# Reading mutations in a minibinder against steroid Delta-isomerase

The target is steroid Delta-isomerase from Gammaproteobacteria.

Target sequence: MISAQQIQATMARYVELVDAGDIDGILALYASNATVEDPVGQAPLQGIDAIARFYREGLGAMKVSATQTGPVRATLNGCGAMPFRVDMEWGGQPCSLHVIDVMEFDADGKIRSMKAFWSEVNVTARGAA

Starting binder sequence: SEGMSPPDRAGYRAVVYQISVIAEALVLENPDIQRMVRDGAPLDEIRAAARAELEELFRSHPYIKWDDYMNGVLEASTDRVMEVIREELQ

Computed backbone of the complex, before any changes:
């Protein structure tokens, strides 16, 4: 079982990899049979091939920066929850997305399940005066 | 989309959904849209402006390849934006 300390380190590392645009690094954190719900409420992506396409071709492929905005909450049964902010530009318009990621880890310390909590109410346009 | 397996279509649609949620939020924060709402413009004029902004955002997104699926996404996104605006006017 991955320790709470290792969960904190892995989830902080995840945000660093998002900030760096290091897609291969992100994918290396995942189990081959993992699921991703991003955002929660949509049908899960199943397996590393679908997850890779998601990160390479979707929002993860857009030029973004990412900042962890609070401590990782980690449990003794292999779960973590972490708040972070993604900053992006779309058509020259800056905006921010405020997300909580919830991850479950397998015995090998890989992400088995990732659920991203956000919706339109968590998007802030960052050009308004 | 042609030749896309069911898991590939699910992945594509998941990304499009994320894009639509962000675009809807940006339109709701758009100063021209907000001004029209404050000024009491007719709802059909507000809808037309919101739809035009959503379409511009979608067509400018590097991931989006416009097809018949995106026509439906545009209408659904416009409906969701207008639902929020109508609720705020009450």
């Amino acid at each position: 079982m991955i320790s709470a300390q290792q969960i904190q380190a892995t989830m902080a590392r995840y945000v660093e990899l998002v900030d760096a645009g290091d897609i291969d690094g992100i994918l290396a954190l995942y189990a081959s049979n993992a699921t991703v719900e991003d955002p929660v409420g949509q049908a899960p992506l199943q397996g590393i091939d679908a997850i890779a396409r998601f990160y390479r071709e979707g929002l993860g492929a857009m030029k973004v920066s990412a900042t962890q905005t609070g401590p990782v909450r980690a449990t003794l049964n292999g779960c973590g929850a972490m708040p972070f902010r993604v900053d992006m530009e779309w058509g020259g318009q800056p905006c921010s997305l405020h997300v909580i990621d919830v991850m479950e880890f397998d015995a090998d310390g890989k992400i088995r399940s990732m659920k991203a909590f956000w919706s339109e109410v968590n998007v802030t346009a960052r050009g308004a005066a | 989309s042609e030749g896309m397996s069911p898991p590939d279509r699910a992945g594509y649609r998941a990304v499009v959904y994320q894009i639509s949620v962000i675009a809807e939020a940006l339109v709701l924060e758009n100063p021209d849209i907000q001004r029209m709402v404050r000024d009491g413009a007719p709802l059909d004029e507000i809808r037309a402006a919101a739809r035009a902004e959503l379409e511009e955002l979608f067509r400018s997104h590097p991931y989006i390849k416009w097809d018949d699926y995106m026509n439906g996404v545009l209408e659904a996104s416009t409906d969701r934006v207008m639902e929020v605006i109508r609720e705020e006017l009450q």

Every structure and every effect on binding described here comes from computation, not experiment.

## 1. Leucine in place of Ala10

Introduced into the starting binder, our first baseline, leucine in place of Ala10 produces no net change in predicted binding. On the binder's first helix, alanine grazes the target's Leu45. Leucine also reaches target Ala43 and Pro44, but only lightly, so its extra hydrophobic surface probably buries little. The baseline changes only when a mutant improves on it, so alanine stays.

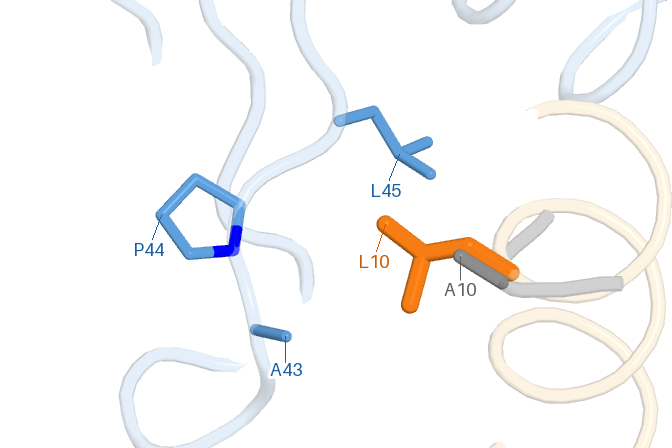
Leucine (orange) in place of binder Ala10 (gray), with target Ala43, Pro44 and Leu45 (blue). Here and below, any dashes link polar atoms that lie close in one sampled model; the text goes by what most predictions agree on, which may be fewer bonds.

## 2. Glycine in place of Asp8

With glycine in place of Asp8, predicted affinity holds. This first-helix aspartate rests against the target's Arg53 and forms a salt bridge with it, whereas glycine hardly reaches it. The bridge appears dispensable, as is common when water competes for the charges.

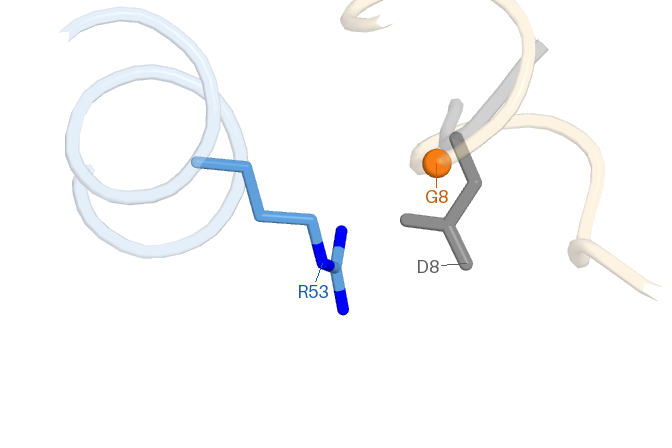
Glycine in place of binder Asp8, with target Arg53.

## 3. Methionine in place of Leu26

Were the binder to take methionine in place of Leu26, no change in binding would be expected. From the first helix, leucine lies against target Trp90, Gln93 and Cys95. Methionine keeps all but Gln93, while binder Glu29 gains a hydrogen bond to the backbone of target Ala125. Either hydrophobic side chain seems adequate.

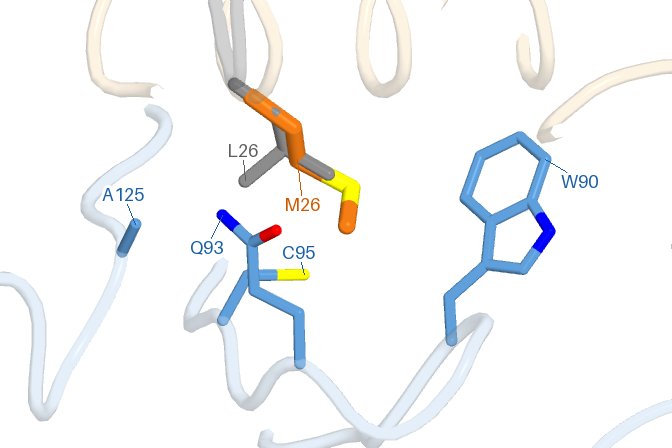
Methionine in place of binder Leu26, with target Trp90, Gln93, Cys95 and Ala125.

## 4. Glycine in place of Ala10

Introduced into the baseline, glycine in place of Ala10 leaves predicted binding about the same. Glycine skims target Leu45 as alanine does, and binder Leu26 loses touch with target Gln93. Since neither enlarging nor removing the side chain matters, position 10 looks peripheral.

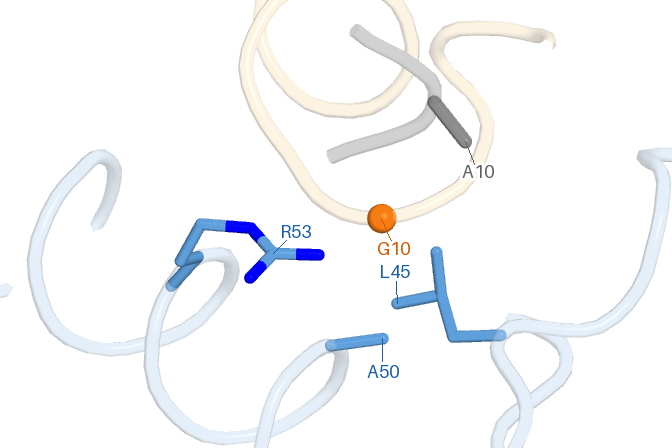
Glycine in place of binder Ala10, with the old binder overlaid on the new pose beside target Leu45, Ala50 and Arg53.

## 5. Isoleucine in place of Glu24

As a result of isoleucine in place of Glu24, predicted affinity increases. The first-helix glutamate has no steady target contact, but isoleucine settles against target Glu120. Binder Arg80 also gains a salt bridge to Glu120, and binder Leu26 meets target Ala125. Removing a negative charge near Glu120 and adding nonpolar contact may both help. This mutant becomes the baseline.

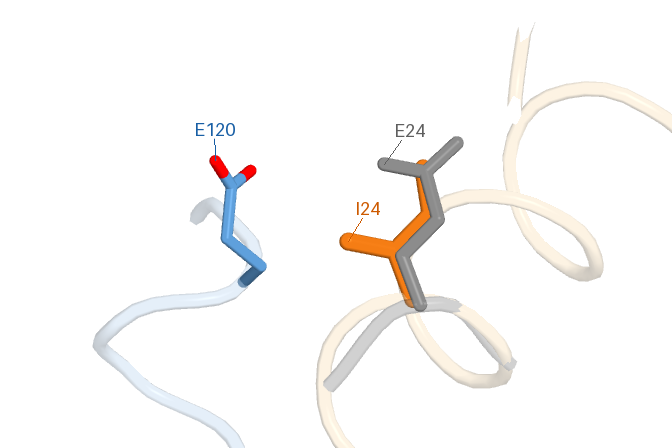
Isoleucine in place of binder Glu24, with target Glu120.

## 6. Isoleucine in place of Val84

Were the binder to carry isoleucine in place of Val84, predicted binding would stay level. On the fourth helix, the added carbon turns a glancing touch with target Glu120 into real packing, while binder Leu26 loses target Ala125. A new contact need not bring a net gain.

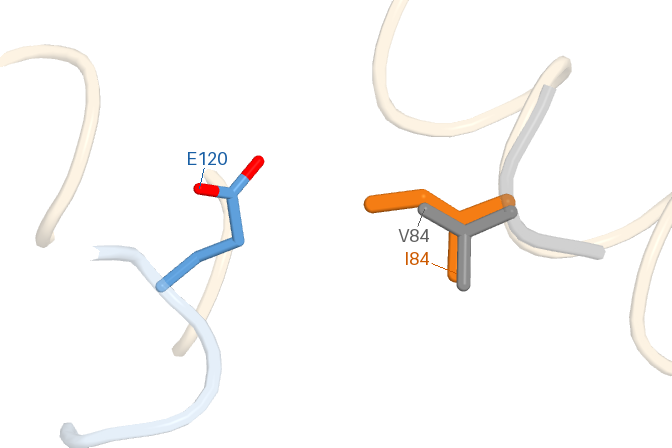
Isoleucine in place of binder Val84, with target Glu120.

## 7. Tyrosine in place of Gln18

Placed in the baseline, tyrosine in place of Gln18 produces no net change in modelled binding. Midway along the first helix, glutamine nestles among target Asp38, Phe54 and Trp118, hydrogen bonding to the side chain and backbone of Asp38. Tyrosine keeps those neighbours without the bonds, and binder Leu26 loses target Ala125. Fitting a ring against the target's aromatic residues may compensate.

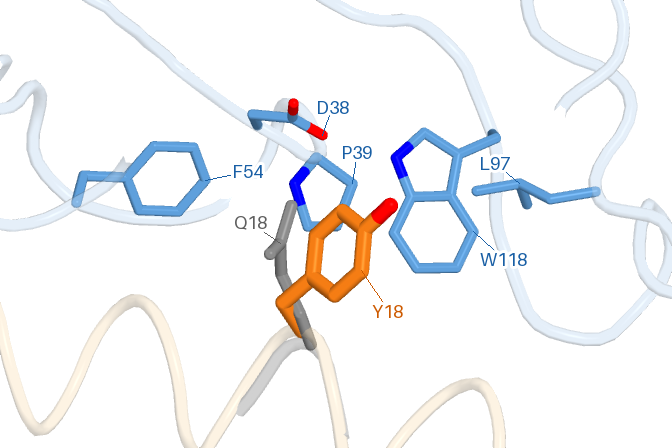
Tyrosine in place of binder Gln18, with target Asp38, Pro39, Phe54, Leu97 and Trp118.

## 8. Tyrosine in place of His61

With tyrosine in place of His61, predicted affinity falls sharply. Histidine, in a binder loop, sits against target Met62 and Trp90. The mutant cannot be placed reliably on the target, so there are no new contacts to interpret. The larger ring may not fit, but that is conjecture. Histidine stays.

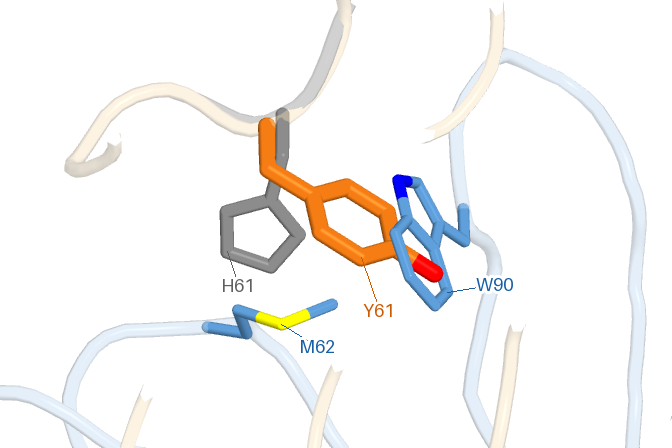
Tyrosine in place of binder His61, with the mutant overlaid on the baseline's pose beside target Met62 and Trp90.

## 9. Valine in place of Ile22

Were the binder to take valine in place of Ile22, the predicted result would be unchanged binding. This first-helix isoleucine meets a hydrophobic patch of target Met88, Trp90, Trp118 and Val123. The shorter valine gives up Met88, and binder Leu26 loses target Ala125. The remaining nonpolar contact apparently suffices.

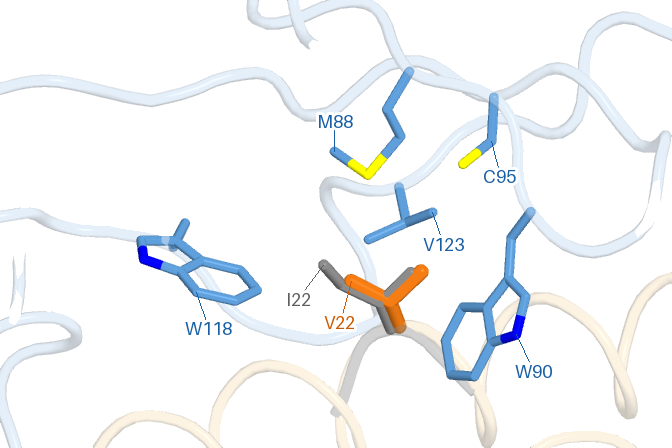
Valine in place of binder Ile22, with target Met88, Trp90, Trp118 and Val123.

## 10. Glutamine in place of Glu29

Introduced into the baseline, glutamine in place of Glu29 produces a gain in predicted binding. Late in the first helix, glutamate touches target Ala125 and hydrogen bonds to its backbone. Glutamine does the same and adds a bond to the backbone of target Val123, while binder Asp8 loosens against target Arg53. An amide can donate hydrogen bonds where a carboxylate cannot, but it also lacks the charge, and either difference could matter. The mutation is carried forward.

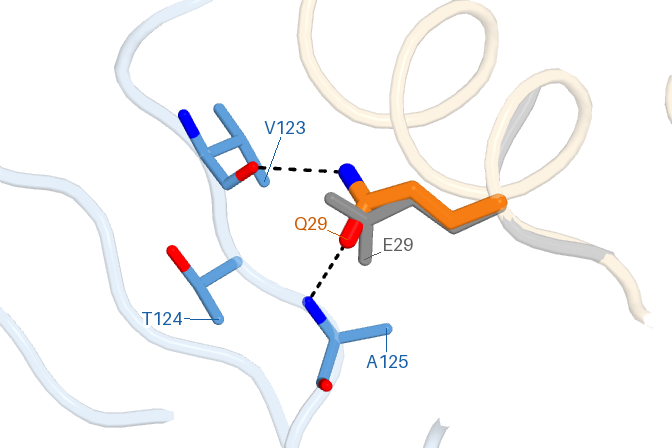
Glutamine in place of binder Glu29, with target Val123, Thr124 and Ala125.

## 11. Threonine in place of Tyr17

As a result of threonine in place of Tyr17, computed affinity decreases. The first-helix tyrosine covers target Pro39 and Gln42 and hydrogen bonds to the latter. Threonine retains only the packing with Gln42. Binder Gln18 loses its bond to the target's Asp38 backbone and binder Leu26 loses target Gln93, though binder Asp8 settles back against target Arg53. Aromatic rings stack well on proline, which may be why tyrosine is worth keeping.

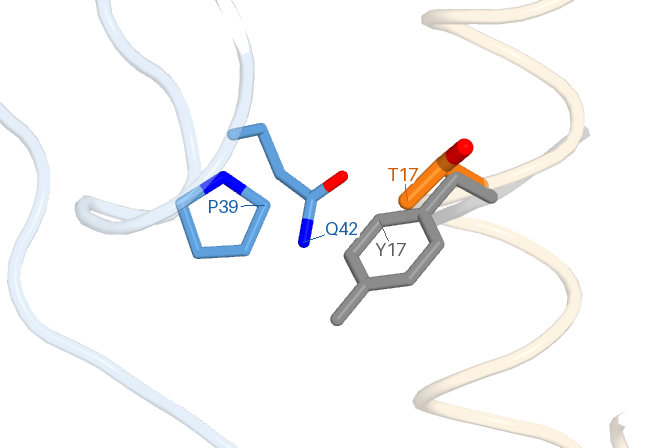
Threonine in place of binder Tyr17, with target Pro39 and Gln42.

## 12. Methionine in place of Val15

Should the binder take methionine in place of Val15, the prediction is improved binding. On the first helix, valine contacts target Phe54 and Gly58, whereas methionine lies along target Glu57. Binder Met4 now meets target Arg53, and binder Pro7 meets target Asp49 and Ala50. In exchange, binder Gln18 loses its bond to the target's Asp38 backbone, and binder Ile22 and His61 lose target Val123 and Met62, respectively. The gain may reflect this broad resettling more than any single contact. This mutant becomes the baseline.

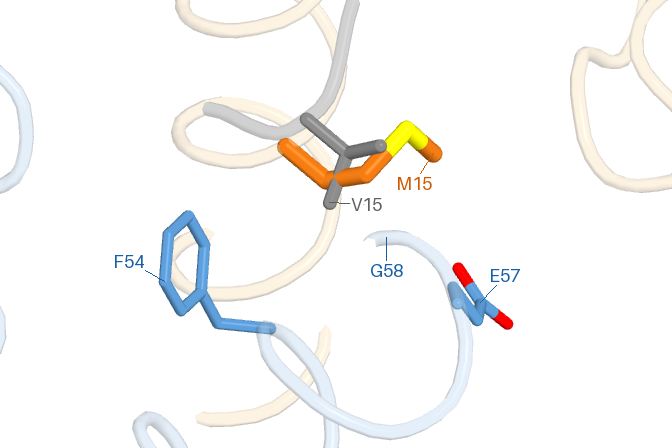
Methionine in place of binder Val15, with target Phe54, Glu57 and Gly58.

## 13. Isoleucine in place of Gln18

Introduced into the baseline, isoleucine in place of Gln18 produces a loss in predicted binding. Isoleucine touches target Asp38, Phe54 and Trp118 but lacks glutamine's hydrogen bond to Asp38 and its contact with target Pro39. Binder Met15 gains target Phe54 and Gly58, binder Tyr17 bonds to target Gln42, and binder Ile24 loses target Glu120. Tyrosine is tolerated here without bonding to Asp38, so isoleucine's short, branched, wholly nonpolar side chain may be the problem. Glutamine stays.

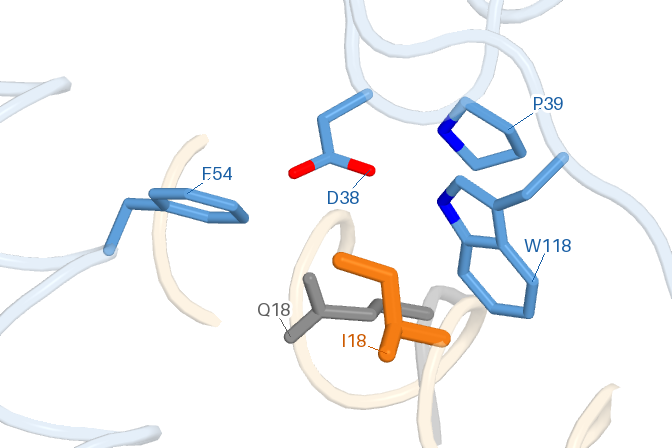
Isoleucine in place of binder Gln18, with target Asp38, Pro39, Phe54 and Trp118.

## 14. Methionine in place of Ile19

With methionine in place of Ile19, predicted affinity rises. Both side chains lean from the first helix onto target Trp90, so the differences lie elsewhere. Binder Gln18 recovers its bond to the target's Asp38 backbone, binder Ile22 reaches target Leu97, and binder His61 bonds to the target's Glu57 backbone. Flexible, unbranched methionine may let these neighbours seat better. The mutation joins the baseline.

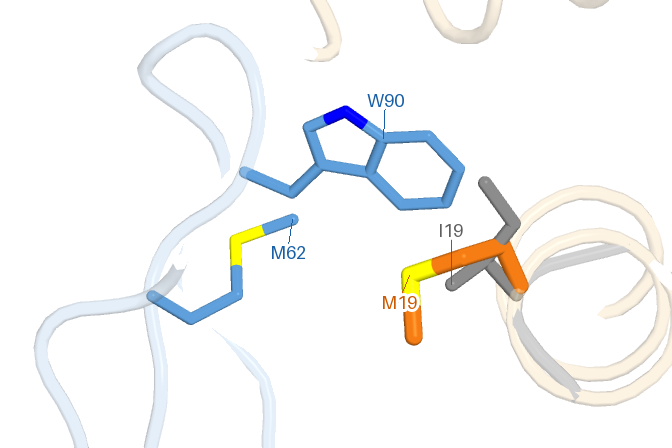
Methionine in place of binder Ile19, with target Met62 and Trp90.

## 15. Asparagine in place of Arg80

Were the binder to carry asparagine in place of Arg80, no change in binding would be expected. The salt bridge from the fourth helix to target Glu120 disappears, and asparagine makes no lasting contact. This suggests that the benefit of binder Ile24 does not depend on the bridge that accompanies it.

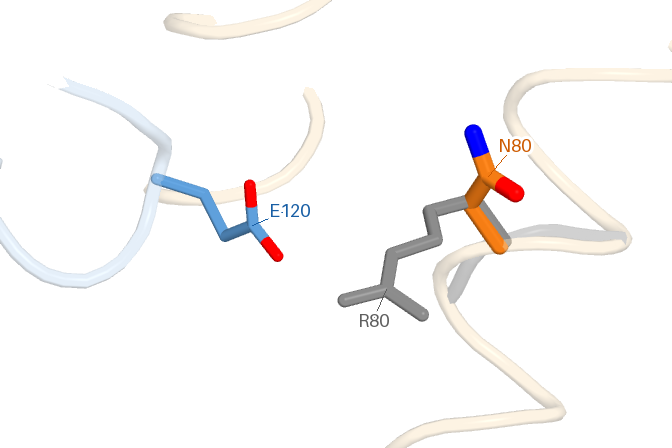
Asparagine in place of binder Arg80, with target Glu120.

## 16. Serine in place of Gln29

Brought into the baseline, serine in place of Gln29 produces no net change in modelled binding. Serine loses the hydrogen bonds to the backbone of target Val123 and Ala125 and merely brushes Ala125, while binder Leu26 gains target Trp90. That contact may compensate, or glutamine's advantage over glutamate may lie mainly in being uncharged, as serine also is.

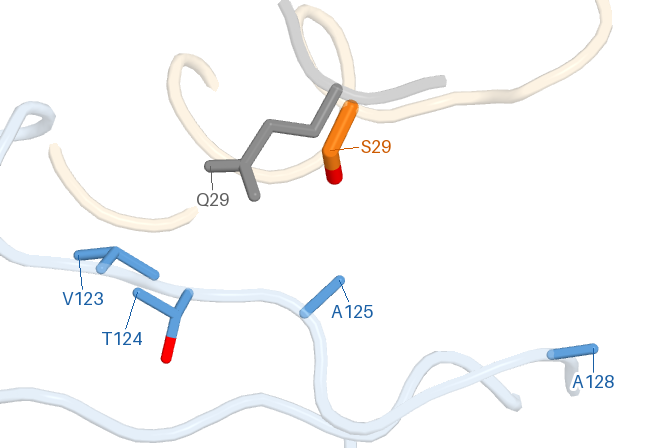
Serine in place of binder Gln29, with target Val123, Thr124, Ala125 and Ala128.

## 17. Asparagine in place of Tyr63

With asparagine in place of Tyr63, computed affinity holds. This loop tyrosine rests on target Glu57 and Ala61. Asparagine keeps only Glu57 and hydrogen bonds to its backbone, just as binder His61 stops doing so. Binder Met15 also gains target Gly58. The exchanges plausibly cancel.

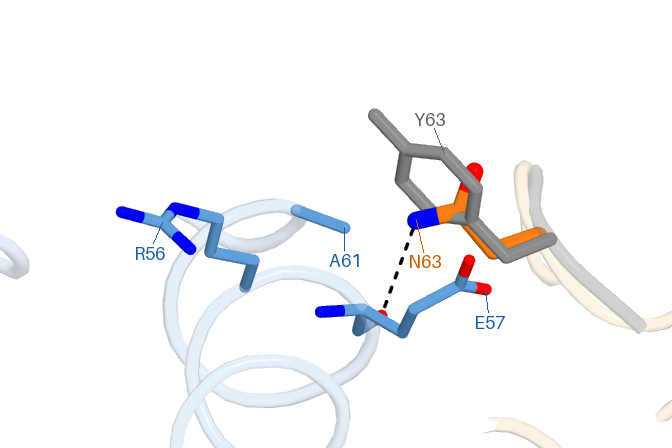
Asparagine in place of binder Tyr63, with target Arg56, Glu57 and Ala61.

## 18. Isoleucine in place of Asp8

Were the binder to take isoleucine in place of Asp8, predicted binding would be much the same. The salt bridge to target Arg53 gives way to packing against target Asp49 and Arg53, and binder Pro7 loses its contact with Asp49. Like glycine, isoleucine suggests that this position needs no charge.

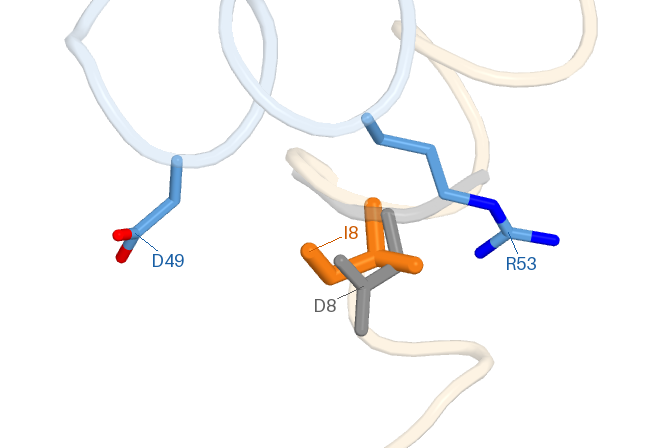
Isoleucine in place of binder Asp8, with target Asp49 and Arg53.

## 19. Isoleucine in place of Gln18, alongside Met19

Introduced into the baseline that now carries Met19, isoleucine in place of Gln18 produces a large loss in predicted binding. Isoleucine again touches target Asp38, Phe54 and Trp118, but now forfeits bonds to both the side chain and backbone of Asp38. Binder Ile22 trades target Leu97 for Val123, binder His61 loses its bond to target Glu57, and binder Met15 gains target Phe54 and Gly58. The contacts that come with Met19 all vanish, which may explain why the penalty exceeds that in mutant 13.

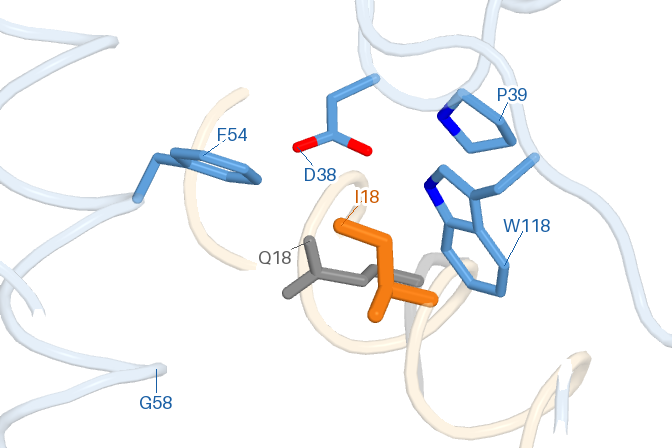
Isoleucine in place of binder Gln18, with target Asp38, Pro39, Phe54, Gly58 and Trp118.

## What the predictions favor

The best design is mutant 14, which combines Met15, Met19, Ile24 and Gln29. Its interface is modelled with confidence, and it is predicted to bind far better than the starting binder.

Final binder sequence: SEGMSPPDRAGYRAMVYQMSVIAIALVLQNPDIQRMVRDGAPLDEIRAAARAELEELFRSHPYIKWDDYMNGVLEASTDRVMEVIREELQ

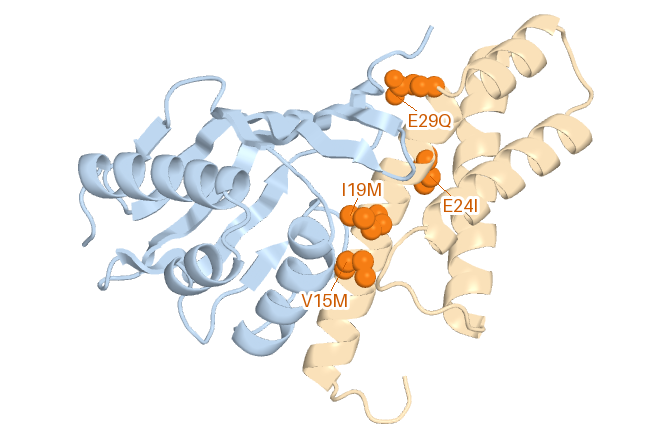
The whole final complex, with the target pale blue, the binder pale orange and the side chains that differ from the start as orange spheres.

The binder's first helix carries most of the interface. Facing the target's loop around Asp38 and Pro39, the predictions favor tyrosine at binder position 17 and a long side chain with a polar tip at 18, either glutamine or, on the one baseline tried, tyrosine. They favor methionine over the original branched residues at 15 and 19, beside target Glu57 and Trp90. Binder positions 22 and 26 supply hydrophobic contact and tolerate conservative mutations. Toward target Glu120 and Ala125, uncharged side chains do better than glutamate: isoleucine at 24, and glutamine or serine at 29.

Outside that helix, the predictions favor keeping binder His61 against target Trp90. Binder positions 8, 10, 63, 80 and 84 tolerate the mutations tried, including those that remove a salt bridge. The choices to avoid are threonine at 17, glutamate at 24 or 29, and above all isoleucine at 18 and tyrosine at 61.